# Side-chain preferences of a minibinder against a phosphohistidine phosphatase

Target, a phosphohistidine phosphatase from Cytophagaceae: MLDLILIRHAHAGPHIEPDFDRKLSSRGEIEAQQAAQVLKYSNHNPGLWLVSSAIRSHQTADILLESNSNLLLDRKNDPKWYEASGSLYQNYLELESCTTIYLVAHNPSISYLASYLSNTNIFMEPGNIVHLQWNKLDSWKEITKASASVNYHFYGK

Starting binder, 75 residues: MLEEIEELLRNKDLTVEEYRKILSRIFEAAEKAGLADDLSDFSRDDKRIAKDPEEARFAARIALEYLERLLRRRR

Co-folded model of the target and the binder:
Amino acid sequence: MLDLILIRHAHAGPHIEPDFDRKLSSRGEIEAQQAAQVLKYSNHNPGLWLVSSAIRSHQTADILLESNSNLLLDRKNDPKWYEASGSLYQNYLELESCTTIYLVAHNPSISYLASYLSNTNIFMEPGNIVHLQWNKLDSWKEITKASASVNYHFYGK
Amino acid sequence: MLEEIEELLRNKDLTVEEYRKILSRIFEAAEKAGLADDLSDFSRDDKRIAKDPEEARFAARIALEYLERLLRRRR
Repeated sequence: MLDLILIRHAHAGPHIEPDFDRKLSSRGEIEAQQAAQVLKYSNHNPGLWLVSSAIRSHQTADILLESNSNLLLDRKNDPKWYEASGSLYQNYLELESCTTIYLVAHNPSISYLASYLSNTNIFMEPGNIVHLQWNKLDSWKEITKASASVNYHFYGK
Repeated sequence: MLEEIEELLRNKDLTVEEYRKILSRIFEAAEKAGLADDLSDFSRDDKRIAKDPEEARFAARIALEYLERLLRRRR
């Protein structure tokens, strides 16, 4: 059984240079707090947190984990998620052994990955969560196009 | 302007470069509408678009869909 919880960082403030340092907006902080409640009541297992090093992704993960510290087995912050394609996201996931993964990262790559793996048209807005499941797979190396079911998509109302 | 982009995206046989040009046009439309910050992940980072035409087309399509949603919400 594999569980992938895809999280798009919440709404960010106005453009700055460098974009990598652009922070969450006040709206984005509220969005992340709402997403934290979804995680709290969704009966997820603890897992590996893979977080883009872009500041807005770090802030999103920090807010989520403030009320969900029980979901954290380990956290790996890495800038590779900031500039990677959705295909590269999948390649990076295939290197992991933890069967529950939380990925906090970016469009278009995260929406592409969600749509590719589930064969559904998924668009992730800021602060959205998509939970993909594989009931019969035990290795991330086995994930393929259209292999996942979508357990839920939280739109951040 | 967005109608022309929608027409271009009906063609599933474009190259990655052609999809990148379409994505740039979507970002320019977002800039004109004051929505560049909401779409910055799409226009700034060509590297997120793989060398695969299917992924490039997906990026352009979701950027257009997001811009259209944002424009509708401003009414």

The binder met the site with its third and fourth helices. Helix 3 lay across a polar pocket lined by the target's H9, R22, R56 and H106. Helix 4 ran from the target's G86 and S87, over P108, Y112 and F123, to E125. All structures and binding outcomes described here were computed, and none came from an experiment.

## Polar contacts on helices 3 and 4

As a result of K47H/E55L/E65S, much of the predicted affinity was lost. No reliable bound structure emerged. Binder K47 had formed a salt bridge with target E83, E55 had hydrogen-bonded to target G86 and S87, and E65 had only grazed target N121. Leucine cannot make those hydrogen bonds, a plausible but unisolated cause.

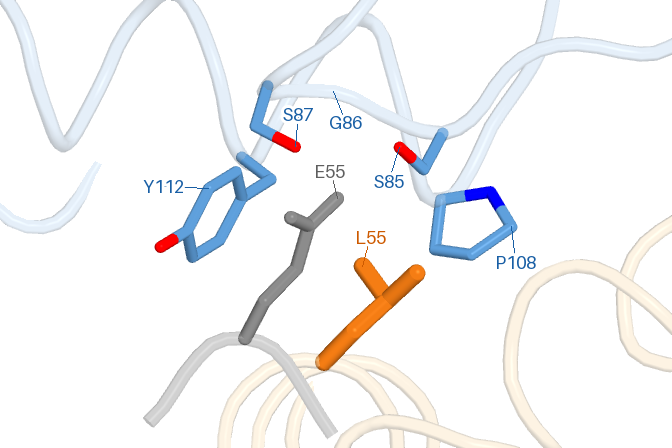
E55L near target G86, S87 and Y112, with the old side chain gray, the new one orange and target residues blue. Each close-up shows one of several predicted models, with close polar atoms joined by dashes; some don't hold up in repeat predictions, and the text doesn't count them.

With F42Y/K51A/Y66E, the binder's predicted hold tightened, and this candidate became the running best. Binder Y66 had rested against target F123 and E125, whereas E66 kept F123 and formed a salt bridge with target R8. Position 42 stayed against target N107 and P108, and 51 remained out of contact. The new charge pair may have helped, although the mutations were not separated.

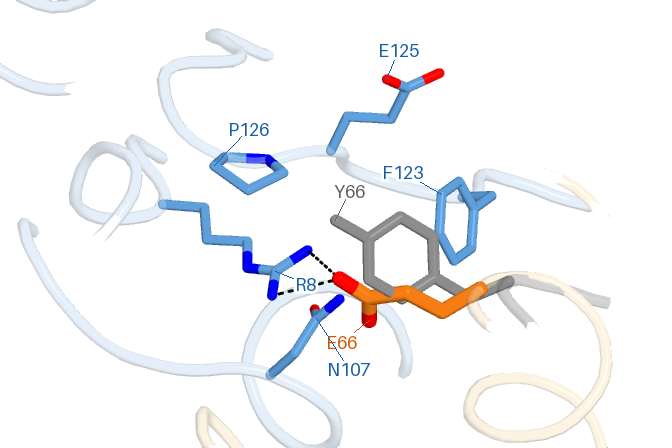
Y66E near target R8, F123 and E125.

D41M/Y42F/R48I was predicted to bind more weakly than the running best. Binder D41 had paired with target R8 and R56 and hydrogen-bonded to H9 and N107, but methionine merely leaned on H106. F42 kept only target P108, and I48 gave up the arginine's packing against target Y82 and E83. Any of these losses could have contributed.

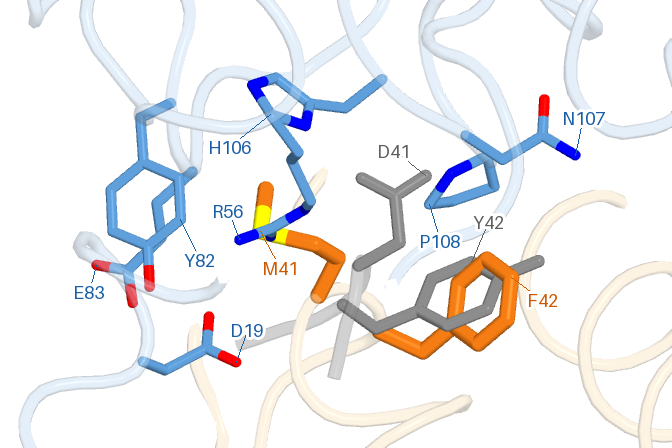
D41M and Y42F near target R56, H106, N107 and P108, with the old binder superposed on the new pose.

As a result of S40V, predicted affinity decreased sharply. The complex could not be modelled with confidence. Binder S40 had hydrogen-bonded to target R22 through its backbone, which valine also has, so the contact alone did not explain the result. A branched side chain may have crowded the site or disturbed the helix.

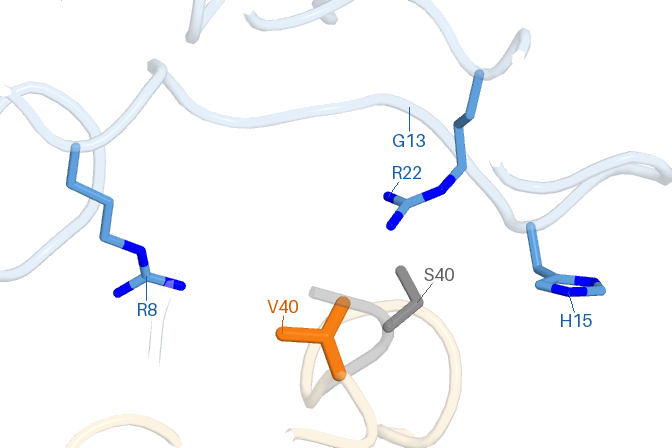
S40V near target H15 and R22, with the variant superposed on the earlier design's pose.

E66Q cost the binder predicted affinity. Glutamine only brushed target R8 and left F123, while binder D41 lost its hydrogen bonds to target H9 and N107. Because glutamine is close to glutamate in size, the negative charge appeared to matter.

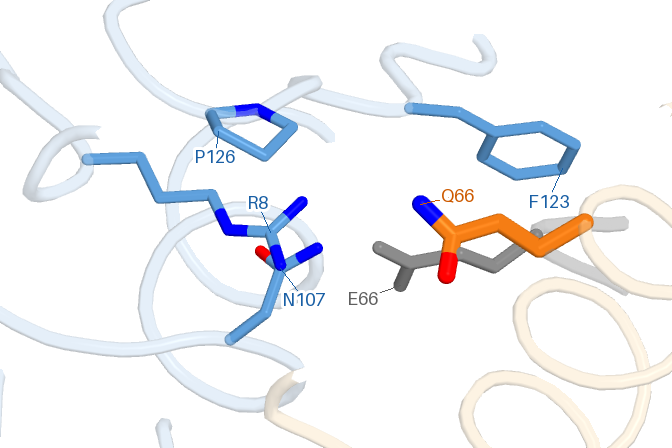
E66Q near target R8 and F123.

With D41L/E65G/E66R, the predicted hold loosened greatly. No dependable pose was found. The mutations removed the binder's acids facing target R8 and R56, introduced a positive charge where R8 had been paired, and deleted the E65 side chain that lay on target F123.

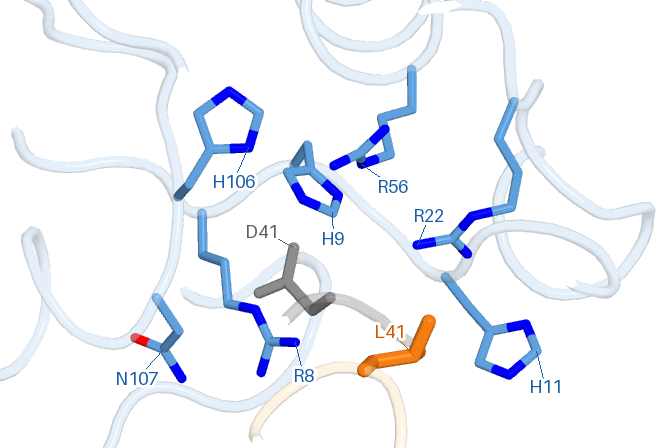
D41L near target R8, H9 and R56.

D41E/D52T/F58Y was far weaker than the running best in prediction. Binder E41 retained target R8, R56 and H9 but lost the hydrogen bond to N107. Y58 added hydrogen bonds to target S115 and I122, position 52 stayed out of contact, and binder R69 lost its salt bridge to target E125. These modest shifts did not readily explain so large a decline.

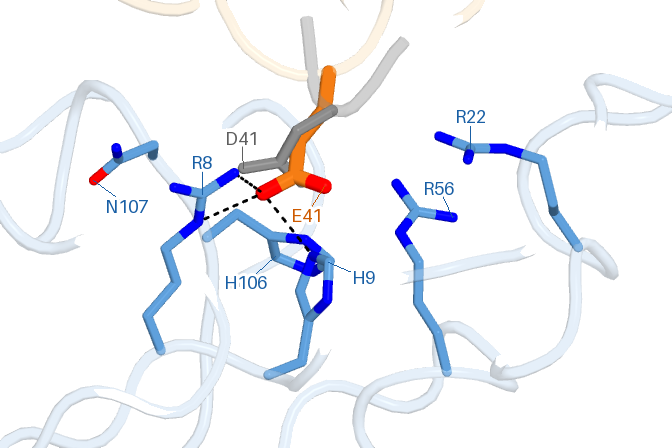
D41E near target R8, H9, R56 and N107.

## The P108 surface and the edges of the site

As a result of D45F, predicted affinity increased, and the mutation was carried forward. Binder D45 had made no lasting contact, whereas phenylalanine packed against target S85 and P108. Covering the proline ring with a nonpolar group probably accounted for the gain. Binder Y42 also acquired a hydrogen bond to target N107, while D41 lost its bonds to R8 and N107.

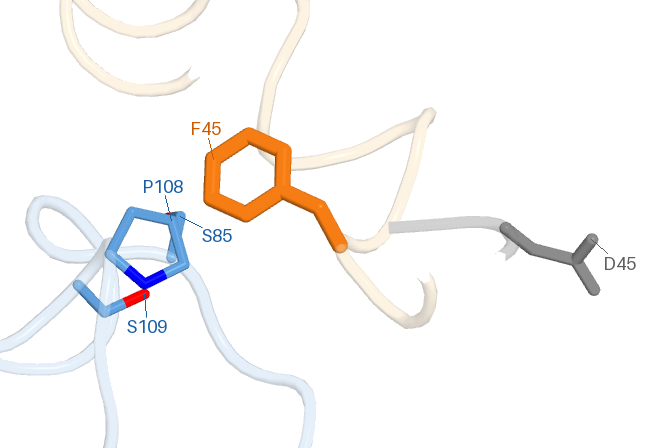
D45F near target S85 and P108, with the old binder superposed on the new pose.

D37S/E66V/R69N brought a large loss of predicted affinity. Binder D37 had engaged target P14, H15 and R22, and serine held none of them. V66 lost target R8 and scarcely reached F123, while N69 left target F123 and E125. Both ends of the interface thus gave up contacts together.

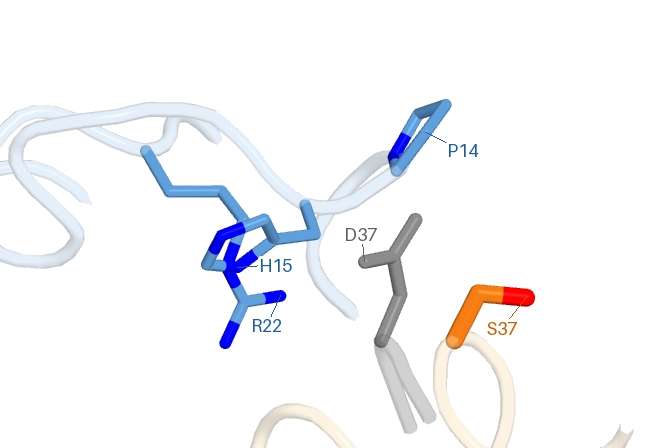
D37S near target P14, H15 and R22.

With D37N/E66H/R73Y, the modelled hold became much looser. Binder N37 still packed against target P14 and hydrogen-bonded to the backbone of G13 and H15. However, H66 kept only target F123, and Y73 lost the arginine's pairing with target E125. The missing salt bridges offered a likely explanation.

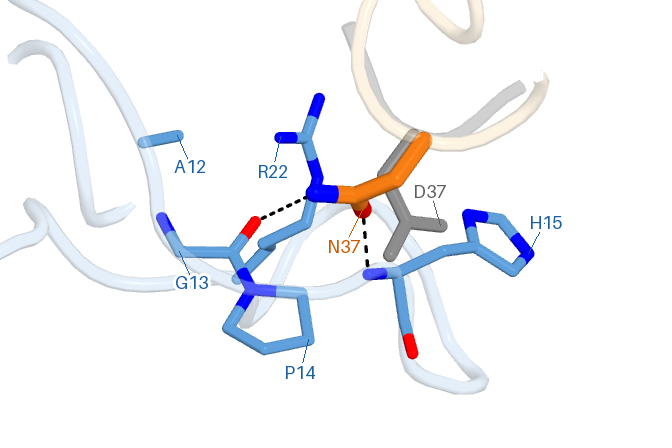
D37N near target G13, P14 and H15.

E54Y/E66V/R73H was predicted to be much weaker than the running best. The binder lost the salt bridges from E54 to target K145, E66 to target R8 and R73 to target E125. V66 lay on target F123, but Y54 hardly reached target Y112 and H73 made no steady contact.

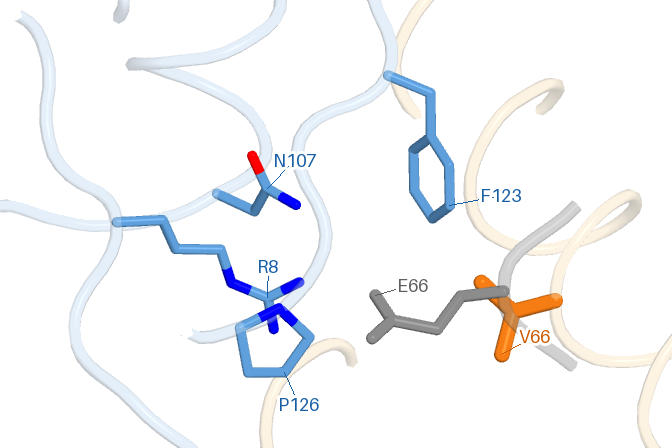
E66V near target R8 and F123.

## Helix 4 and the contacts around it

As a result of D46L/E55R/R61Y, predicted affinity fell steeply. Binder R55 still hydrogen-bonded to target S87 but lost the glutamate's bond to the G86 backbone. Y61 gave up a hydrogen bond to target N121, and position 46 remained out of contact. The salt bridge from binder E54 to target K145 also disappeared.

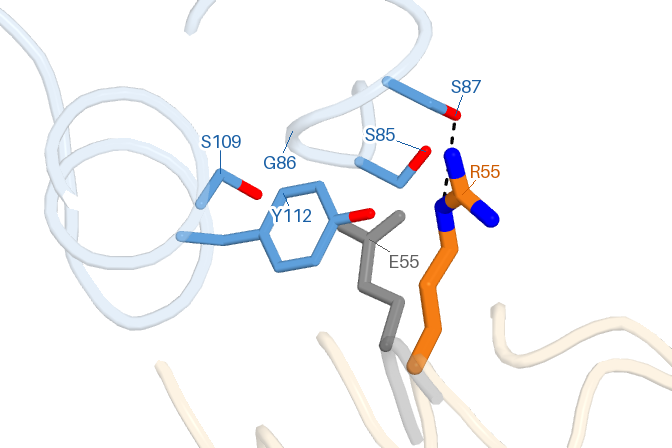
E55R near target G86, S87 and Y112.

With E55K/E65K/E66D, a great deal of predicted affinity was lost. Binder K55 lay against target S87 and Y112 without the glutamate's hydrogen bonds, and E54 again parted from target K145. K65 and D66 both kept target F123, and D66 still paired with R8. Suspicion therefore fell on position 55, where a carboxylate can accept a backbone hydrogen bond and lysine cannot, though its effect was not isolated.

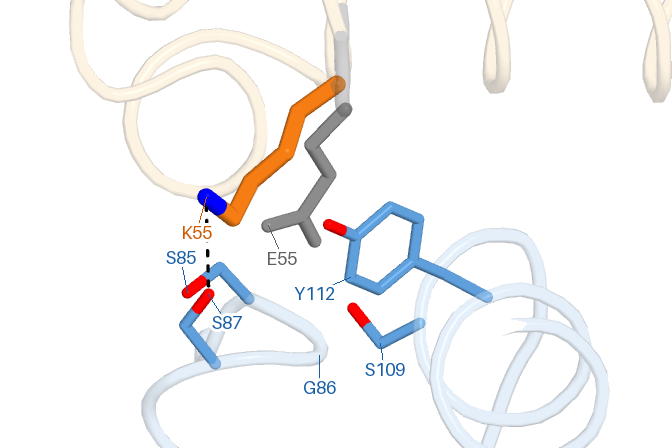
E55K near target G86, S87 and Y112.

With I62T, the predicted hold was essentially unchanged, and isoleucine was retained. Threonine preserved the packing against target F123 and also touched P108. Its similarly branched shape may have been sufficient here.

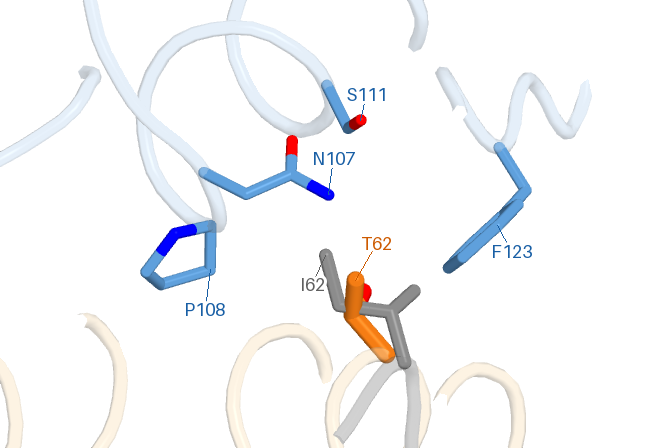
I62T near target P108 and F123.

F58Y/R61D/I62L was weaker than the running best in the model. Binder F58 had covered target S111, Y112 and S115, whereas tyrosine kept only Y112. D61 lost the hydrogen bond to target N121. L62 extended its packing from target F123 to P108 and S111, which apparently did not compensate.

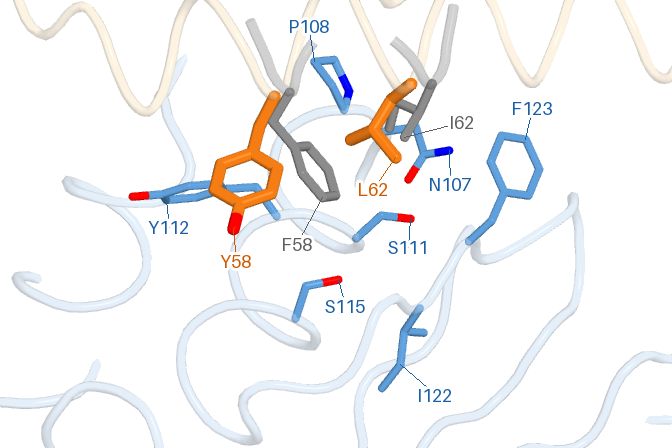
F58Y and I62L near target S111, Y112, S115 and F123.

As a result of D41S, predicted affinity decreased. Serine lost the hydrogen bond to target H9 and the salt bridge to R56, making only glancing contact with R56 and N107. It was probably too short, and lacked the charge, to engage this pocket.

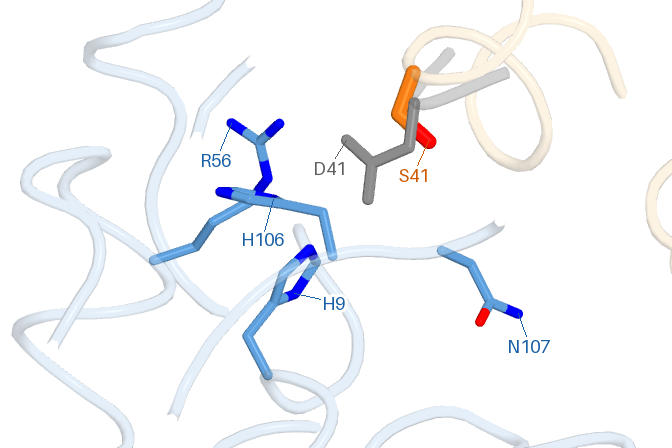
D41S near target H9, R56 and N107.

With F45Y/A50S/R69K, predicted affinity was neither appreciably gained nor lost, and the running best stood. Binder Y45 covered target S85 and P108 as phenylalanine had, while S50 just reached S85. K69 kept target F123 but lost E125, suggesting that this salt bridge was dispensable.

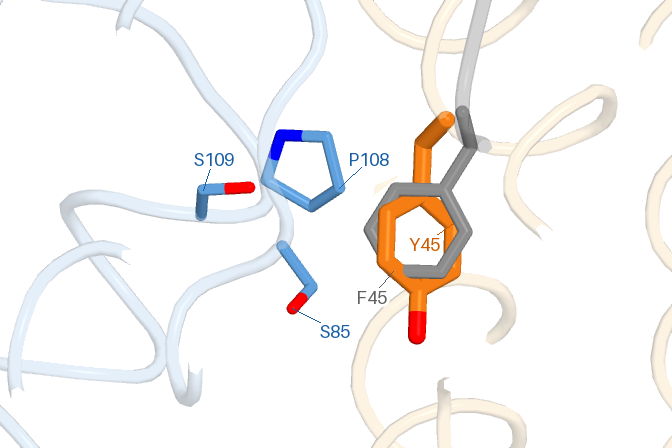
F45Y near target S85 and P108.

With F27L/I49V/R69L, the predicted hold tightened, and the mutations were kept. Binder L69 packed against target F123 and E125 without the arginine's salt bridge, and its nonpolar side chain may have suited the aromatic ring. Positions 27 and 49 had no steady target contact before or after, but indirect effects through the binder's fold could not be excluded.

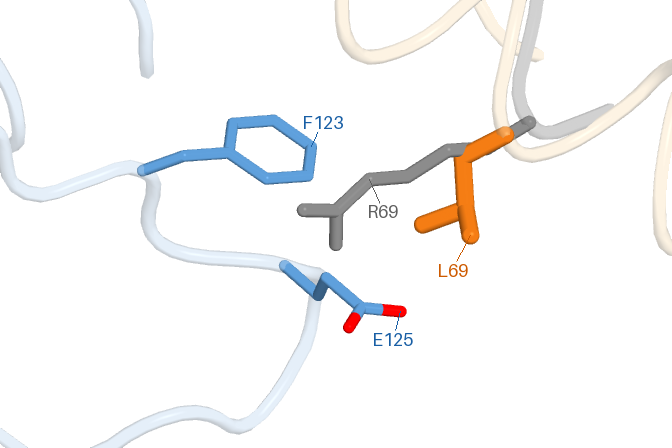
R69L near target F123 and E125.

## The interface as a whole

The best design combined F27L/F42Y/D45F/I49V/K51A/Y66E/R69L. It was predicted to bind far better than the start, with a confidently modelled interface.

Final binder: MLEEIEELLRNKDLTVEEYRKILSRILEAAEKAGLADDLSDYSRFDKRVAADPEEARFAARIALEELELLLRRRR

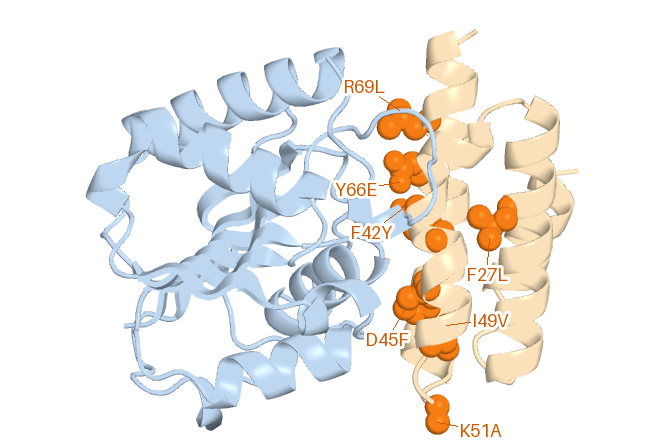
The final complex, with the target pale blue, the binder pale orange and side chains that differ from the start as orange spheres.

The predictions favored a binder that combined acids facing the target's arginines with nonpolar cover over P108 and F123. Single mutations gave the clearest support: aspartate at binder position 41 for target H9 and R56, glutamate at 66 for target R8, serine rather than valine at 40 beside target R22, and phenylalanine at 45 over target P108. Tyrosine at 45 and threonine at 62 appeared tolerable.

Combined mutations gave less certain support for keeping binder D37 at target P14 and H15, E55 at G86 and S87, F58 on Y112, and R61 at N121, along with the salt bridges from binder E54 to target K145 and R73 to E125. Y42 beside target N107 and L69 against target F123 each arrived in an improved candidate, without separate evidence.

The predictions argued against neutralizing binder positions 41 or 66 and against valine at 40. More tentatively, they disfavored lengthening the acid at 41, a hydrophobic or basic residue at 55, and tyrosine at 58.